# Side-chain substitutions in a minibinder against a GIY-YIG endonuclease

The target is a GIY-YIG endonuclease from Caudoviricetes, or possibly one domain of it, and the binder is an 86-residue minibinder. All structures and effects on binding described here are computed rather than measured.

Target sequence: MSLGPTQAHERIDELGLLDASRNPGTYALQVAAPDGVEAVQRQYLTAKGHPLDDGMAERLAACDTVLYVGRSGDVYDRIMDHVDGEVRRASLLEAFDPVDVRGVWPDDDNTDVAERRRAQALAGPATAVWSDGTVF

Starting binder sequence: LHFIKNPKIRAELEAKLPALVVRLPPQQRESVAQMYAAQKRRNAARGDTGPLSEKQLADIMDDADQDFKVELKDGSGALIREAAAQ

The site is highly charged. The binder's first helix lies against target Asp77, Asp81, Asp84 and the loop bearing Val87, while its second passes target Arg71, Arg78, Lys48 and Asp132. Each variant is made from the baseline, the best design so far, and compared with it. Substituted residues always belong to the binder.

## Serine in place of Glu30, glutamate in place of Asp59, phenylalanine in place of Leu79

This variant is predicted to bind more weakly. Positions 30 and 79 contribute little contact before or after. In the second helix, Glu59 still rests on target Gly73 but brings its charge near target Asp74, a plausible source of repulsion. Binder Lys55 also loses its hydrogen bond to the Gly73 backbone.

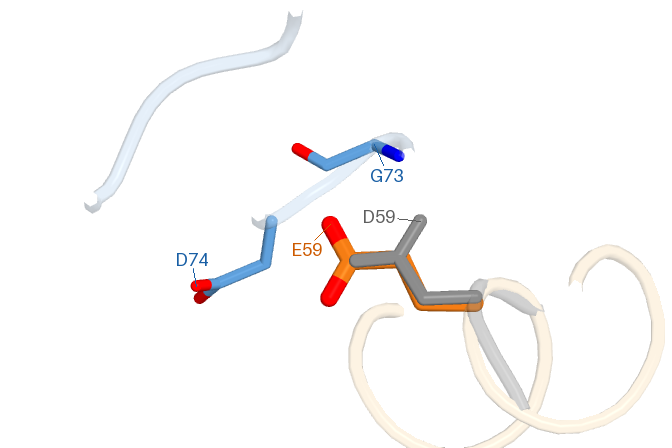
Glutamate in place of Asp59 beside target Gly73 and Asp74, with the old side chain gray, the new one orange and target residues blue. In every panel, a dashed line is a polar contact in that particular model; the text follows the consensus of the predictions, so the two can differ.

## Lysine in place of Arg42, tryptophan in place of Glu82

The calculation strongly disfavors this pair. Lys42, in the first helix, keeps arginine's salt bridges to target Asp77 and Asp81, but loses the packing on target Met80, and the binder shifts. Position 82 has no lasting contact in either form. Positive charge alone may be no substitute for arginine's reach and flat guanidinium group.

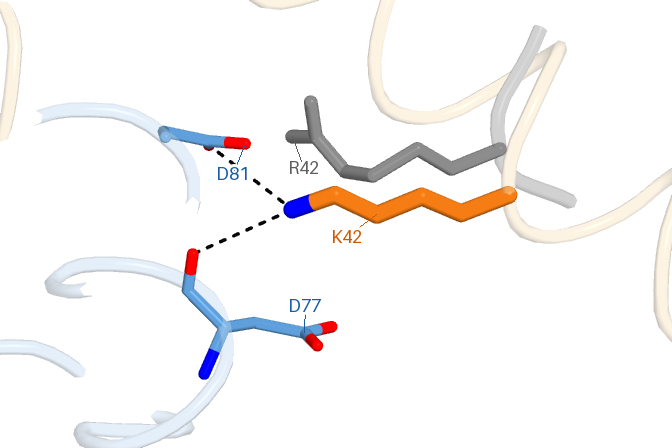
Lysine in place of Arg42 near target Asp77 and Asp81, with the old binder superposed on the new pose.

## Alanine in place of Pro26, threonine in place of Val70

Together these substitutions are predicted to improve binding, and the variant becomes the baseline. Position 26 stays clear of the target. Val70, in the second helix, rests on target Ser91 and Asp132; threonine gives up the Ser91 contact but hydrogen-bonds to Asp132. A hydroxyl on a similarly shaped side chain probably suits this acidic neighbor. Binder Ala78 and Arg81 also gain contacts with target His50 and Pro51, respectively, although binder Asp63 loses its salt bridge to target Arg78.

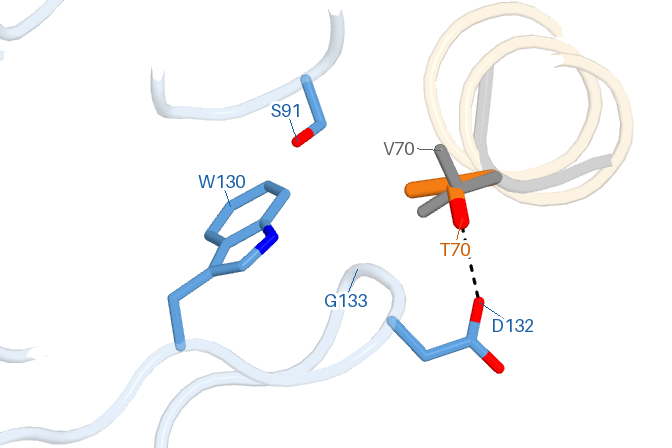
Threonine in place of Val70 among target Ser91, Trp130, Asp132 and Gly133.

## Asparagine in place of Gln39, tyrosine in place of Arg41, leucine in place of Arg81

Predicted binding is much weaker. Position 39 remains marginal, while Tyr41 forfeits the salt bridge to target Asp84. Near the end of the second helix, Leu81 retains neither arginine's hydrogen bond to the target Pro51 backbone nor its contact with target Asp53. Losing polar contacts on both helices may explain the large penalty.

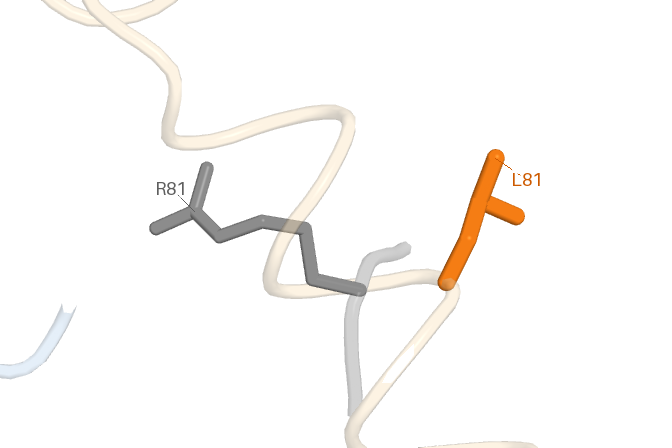
Leucine in place of Arg81, with the old binder superposed on the new pose and no target residue close enough to draw.

## Phenylalanine in place of Met35, threonine in place of Asp59

These substitutions are predicted to impair binding. Phe35 lies against target Asp81 and Val87, which methionine only grazes, and Thr59 keeps the contact with target Gly73. However, binder Lys55 again loses its bond to Gly73. That loss accompanies both replacements of Asp59, suggesting that aspartate helps position the lysine.

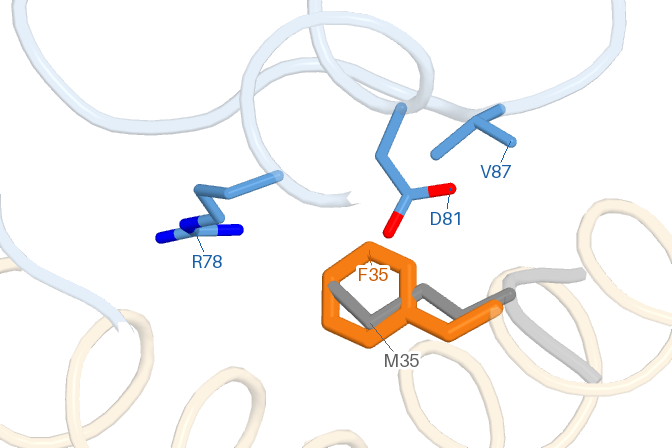
Phenylalanine in place of Met35 beside target Arg78, Asp81 and Val87.

## Leucine in place of Arg42, glutamine in place of Glu71

The variant is predicted to bind far more weakly, and in a different pose. Leu42 meets target Val87 instead of pairing with Asp77 and Asp81. Gln71, in the second helix, meets target His50, abandoning the salt bridge to target Lys48 and the bond to the Ser91 backbone. The removed charges probably help orient the binder.

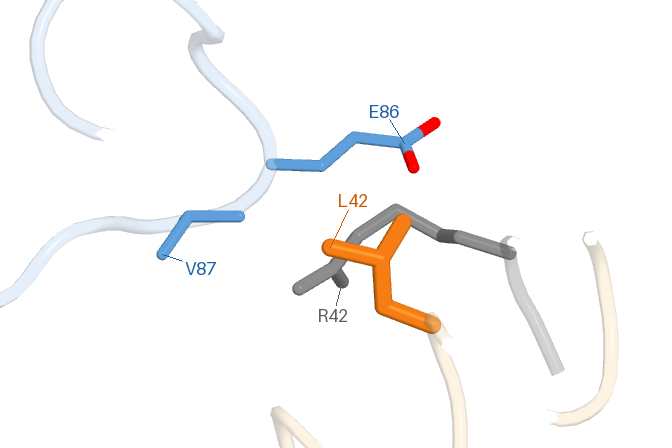
Leucine in place of Arg42 near target Glu86 and Val87, with the old binder superposed on the new pose.

## Histidine in place of Gln66, glutamate in place of Ala78

This combination is disfavored by the calculation. His66 hydrogen-bonds to target Arg71 and Glu115, whereas glutamine binds the Arg71 backbone. Glu78 loses alanine's contact with target His50, and binder Arg81 releases target Pro51. Loosening the end of the second helix may outweigh the new bonds.

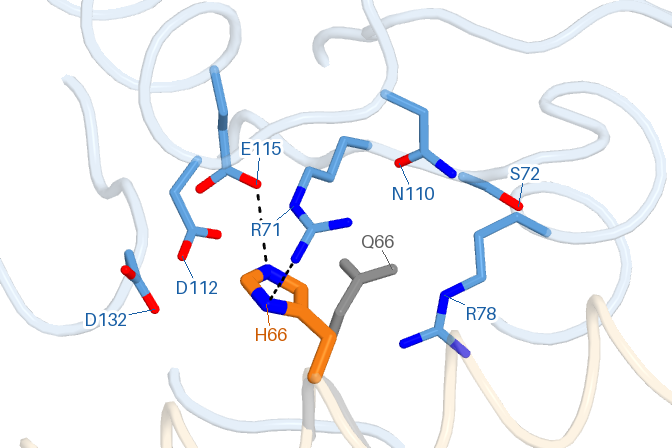
Histidine in place of Gln66 near target Arg71 and Glu115.

## Glutamine in place of Glu30, arginine in place of Gln39, asparagine in place of Arg41

Predicted binding is essentially unchanged, so the baseline stays. Position 30 still only brushes target Arg88. Asn41 loses the salt bridge to target Asp84, but binder Arg42 takes it over, and Arg39 pairs with target Asp81. This acidic patch apparently accepts positive charge from more than one position on the first helix.

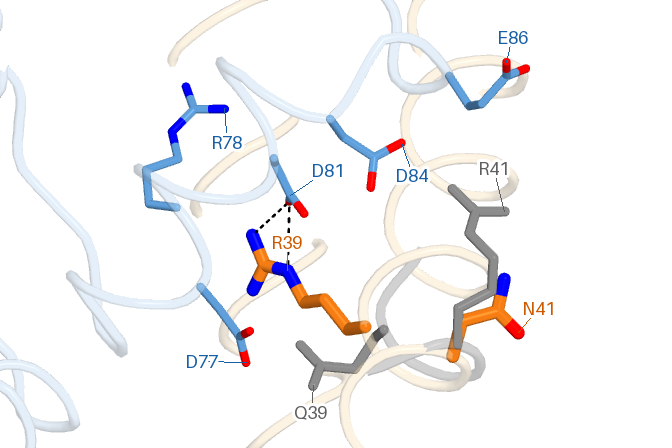
Arginine in place of Gln39 and asparagine in place of Arg41, facing target Asp77, Asp81 and Asp84.

## Leucine in place of Ala38, glutamate in place of Arg46

The calculation strongly disfavors this variant and finds no reliable pose. In the baseline, Ala38 just reaches target Asp81, Asp84 and Val87, so leucine might crowd them. Glutamate at 46 should relieve repulsion from target Arg22, but any benefit is invisible here. Without a dependable structure, the cause remains uncertain.

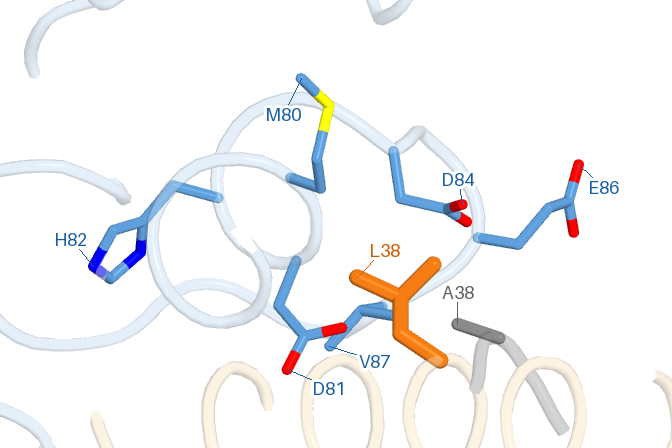
Leucine in place of Ala38 near target Asp81, Asp84 and Val87, with the variant superposed on the baseline pose.

## Isoleucine in place of Arg42, threonine in place of Gln66, tryptophan in place of Asp67

Binding is predicted to be severely impaired, again without a dependable pose. Isoleucine cannot pair with target Asp77 and Asp81, nor tryptophan form Asp67's salt bridge from the second helix to target Arg78. Threonine may be too short to reach the target Arg71 backbone. The individual costs cannot be separated.

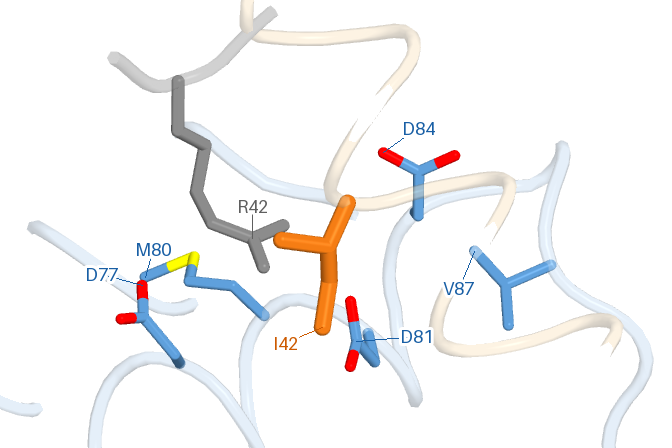
Isoleucine in place of Arg42 near target Asp77, Met80 and Asp81, with the variant superposed on the baseline pose.

## Valine in place of Gln34, tyrosine in place of Arg81

The model predicts weaker binding. Val34, in the first helix, still touches target Val87, but its hydrocarbon side chain cannot reproduce glutamine's hydrogen bond to the target Arg88 backbone. Tyr81 loses the contacts with target Pro51 and Asp53. Both positions thus give up a bond to exposed backbone, and either loss could matter.

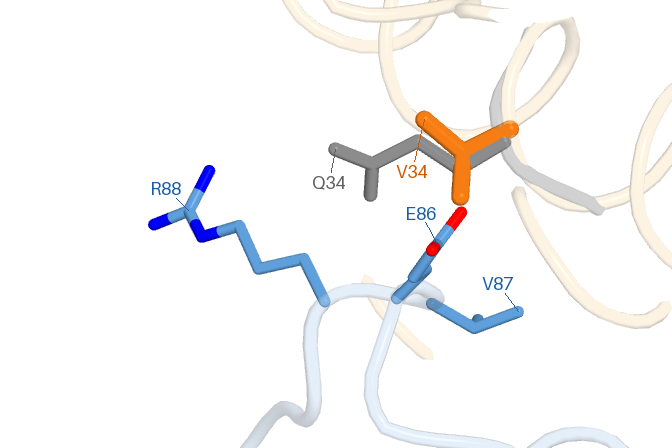
Valine in place of Gln34 beside target Glu86, Val87 and Arg88.

## Lysine in place of Gln27, tyrosine in place of Asp67, arginine in place of Asp74

This variant is predicted to bind much more weakly. Lys27 puts positive charge beside target Arg88, where glutamine simply rests. Tyr67 exchanges the salt bridge to target Arg78 for contacts along target Arg88 to Ala90 and a bond to Glu94. Binder Arg74 pairs with target Asp53 and lies on Trp130, but drops aspartate's hydrogen bonds to target Tyr44 and His50. The new contacts apparently fail to compensate.

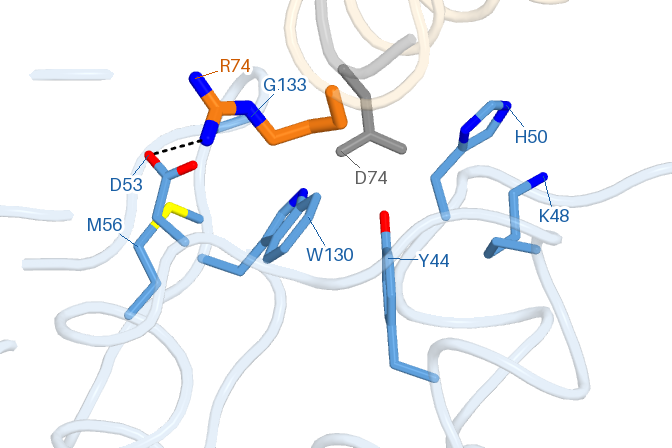
Arginine in place of binder Asp74 among target Tyr44, His50, Asp53 and Trp130.

## Proline in place of Arg46, asparagine in place of Asp67

The pair is heavily disfavored by the calculation, which yields no trustworthy pose. Asparagine preserves aspartate's size but lacks the charge that pairs with target Arg78. Proline removes a like charge near target Arg22 but could distort the end of the first helix. Either substitution might be responsible.

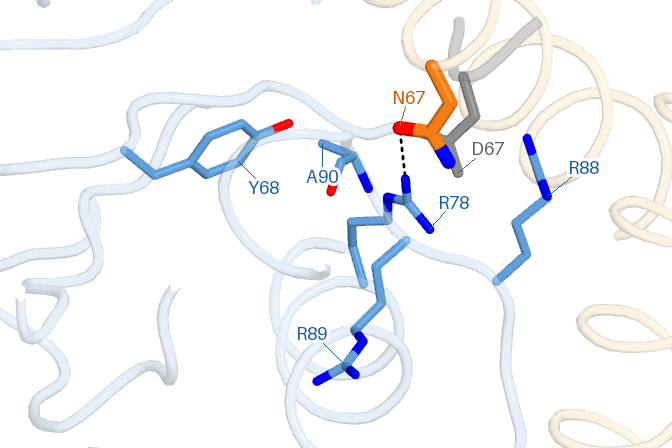
Asparagine in place of Asp67 near target Arg78 and Ala90.

## Glutamate in place of Pro25, asparagine in place of Asp63, aspartate in place of Glu71

This variant is predicted to bind more tightly, and all its substitutions enter the baseline. Position 25 has no lasting target contact. Asn63, in the second helix, keeps the hydrogen bond to target Ser72 and the packing on Arg78 while removing a negative charge near target Asp81. The shorter Asp71 loses contact with target Ala90 but still binds Lys48 and the Ser91 backbone, and remains near Glu94. Reduced repulsion at 63 is a plausible, though unisolated, explanation.

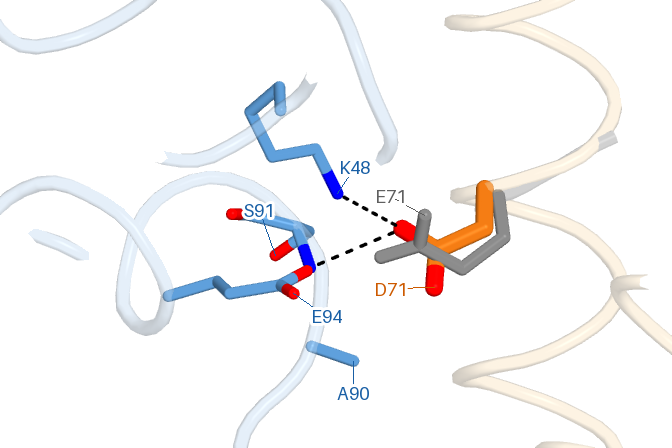
Aspartate in place of Glu71 among target Lys48, Ala90, Ser91 and Glu94.

## Proline in place of Asp74, leucine in place of Ala78, lysine in place of Arg81

These changes are predicted to impair binding. Pro74 loses aspartate's bonds to target Tyr44 and His50, although the backbone of binder Ser76 now engages both. Leu78 and Lys81 lie against His50, and the arginine's bond to target Pro51 disappears. This rearrangement seems a poorer match for the loop than the original polar side chains.

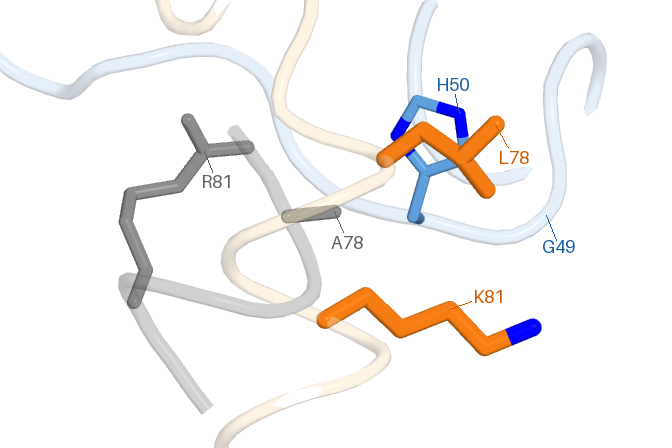
Lysine in place of Arg81 and leucine in place of Ala78 near target Gly49 and His50, with the old binder superposed on the new pose.

## Phenylalanine in place of Ser31, aspartate in place of Gln66

The calculation shows no clear preference, and neither substitution is kept. Phe31 spreads over target Arg88 to Ala90, which serine scarcely reaches. Asp66 trades a backbone hydrogen bond for a salt bridge with target Arg71, but approaches target Asp112, Glu115 and Asp132. Attraction and repulsion may roughly cancel.

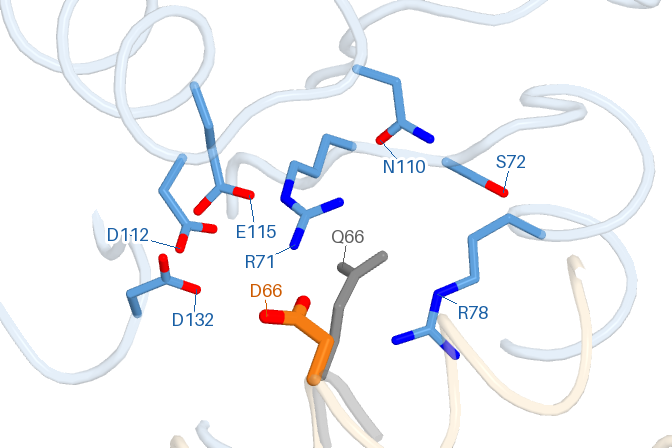
Aspartate in place of Gln66 among target Arg71, Asp112, Glu115 and Asp132.

## Tyrosine in place of Arg42, histidine in place of Asp67, isoleucine in place of Arg81

Predicted binding falls sharply. Tyr42 hydrogen-bonds to target Arg22 instead of pairing with Asp77 and Asp81. His67 touches target Arg88 and Ala90 but forms no salt bridge to Arg78, and Ile81 only skims target Asp53. The result again suggests that complementary charges matter at this site.

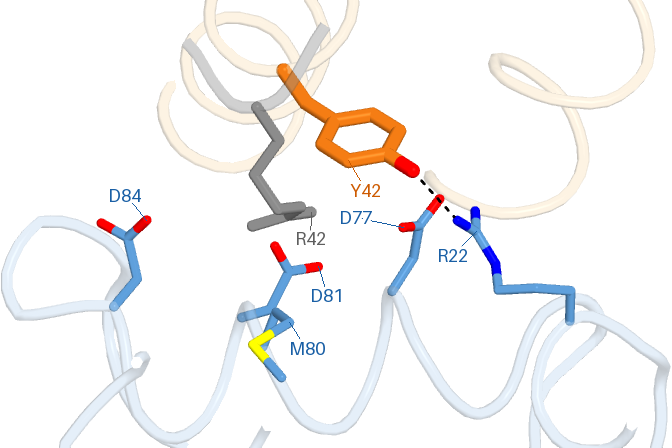
Tyrosine in place of Arg42 near target Arg22, Asp77 and Asp81.

## Lysine in place of Arg46, alanine in place of Asn63

Predicted binding stays about the same, and the baseline is retained. Lys46 leaves a positive charge near target Arg22. Ala63 still touches target Arg78 but cannot hydrogen-bond to Ser72. That bond therefore appears dispensable, consistent with the idea that neutrality is what helps at 63.

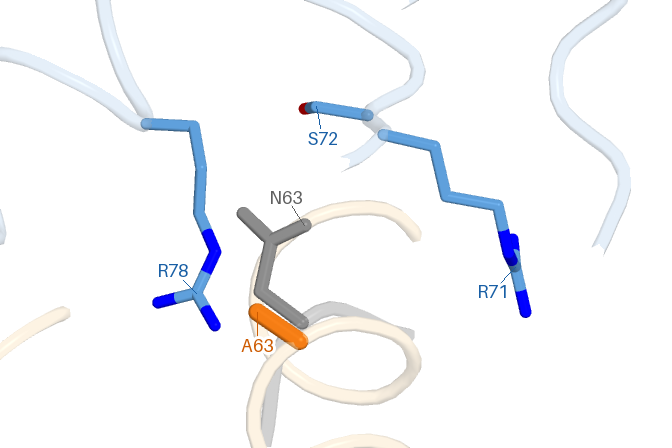
Alanine in place of Asn63 beside target Arg71, Ser72 and Arg78.

## The final design and the target's preferences

The best design carries Glu25, Ala26, Asn63, Thr70 and Asp71. It is predicted to bind far more tightly than the starting binder, with a confidently modelled interface.

Final binder sequence: LHFIKNPKIRAELEAKLPALVVRLEAQQRESVAQMYAAQKRRNAARGDTGPLSEKQLADIMDNADQDFKTDLKDGSGALIREAAAQ

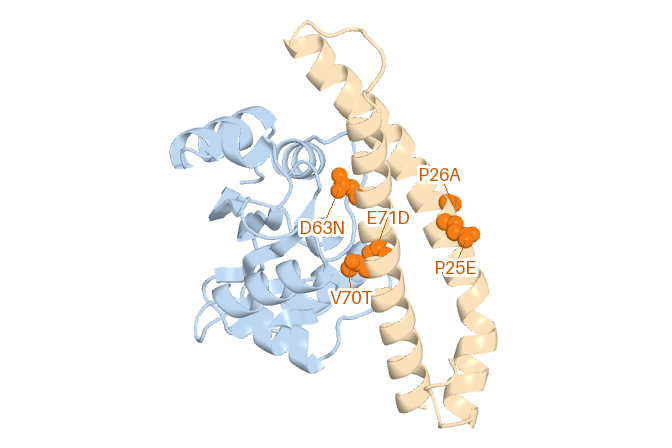
The final complex, with the target pale blue, the binder pale orange and side chains that differ from the start as orange spheres.

The predictions favor a binder that matches the target's charges locally. Arginine at binder position 42 pairs with target Asp77 and Asp81, and aspartate at 67 with target Arg78. Every variant replacing either is strongly disfavored, even with lysine or asparagine, respectively, although other substitutions always accompany these.

Around this core, the calculation favors an acid at 71 for target Lys48, threonine at 70 for target Asp132, and a small neutral residue at 63. It also favors retaining Asp59, Gln34 for the target Arg88 backbone, Asp74 for target Tyr44 and His50, and Arg81 for target Pro51. Positions 39, 41 and 66 allow some compensating changes.

The predictions argue against trading these polar contacts for hydrophobic or aromatic bulk, and, more tentatively, against enlarging Ala38 or introducing proline at 46 or 74. Added packing alone does not reliably improve predicted binding to this target.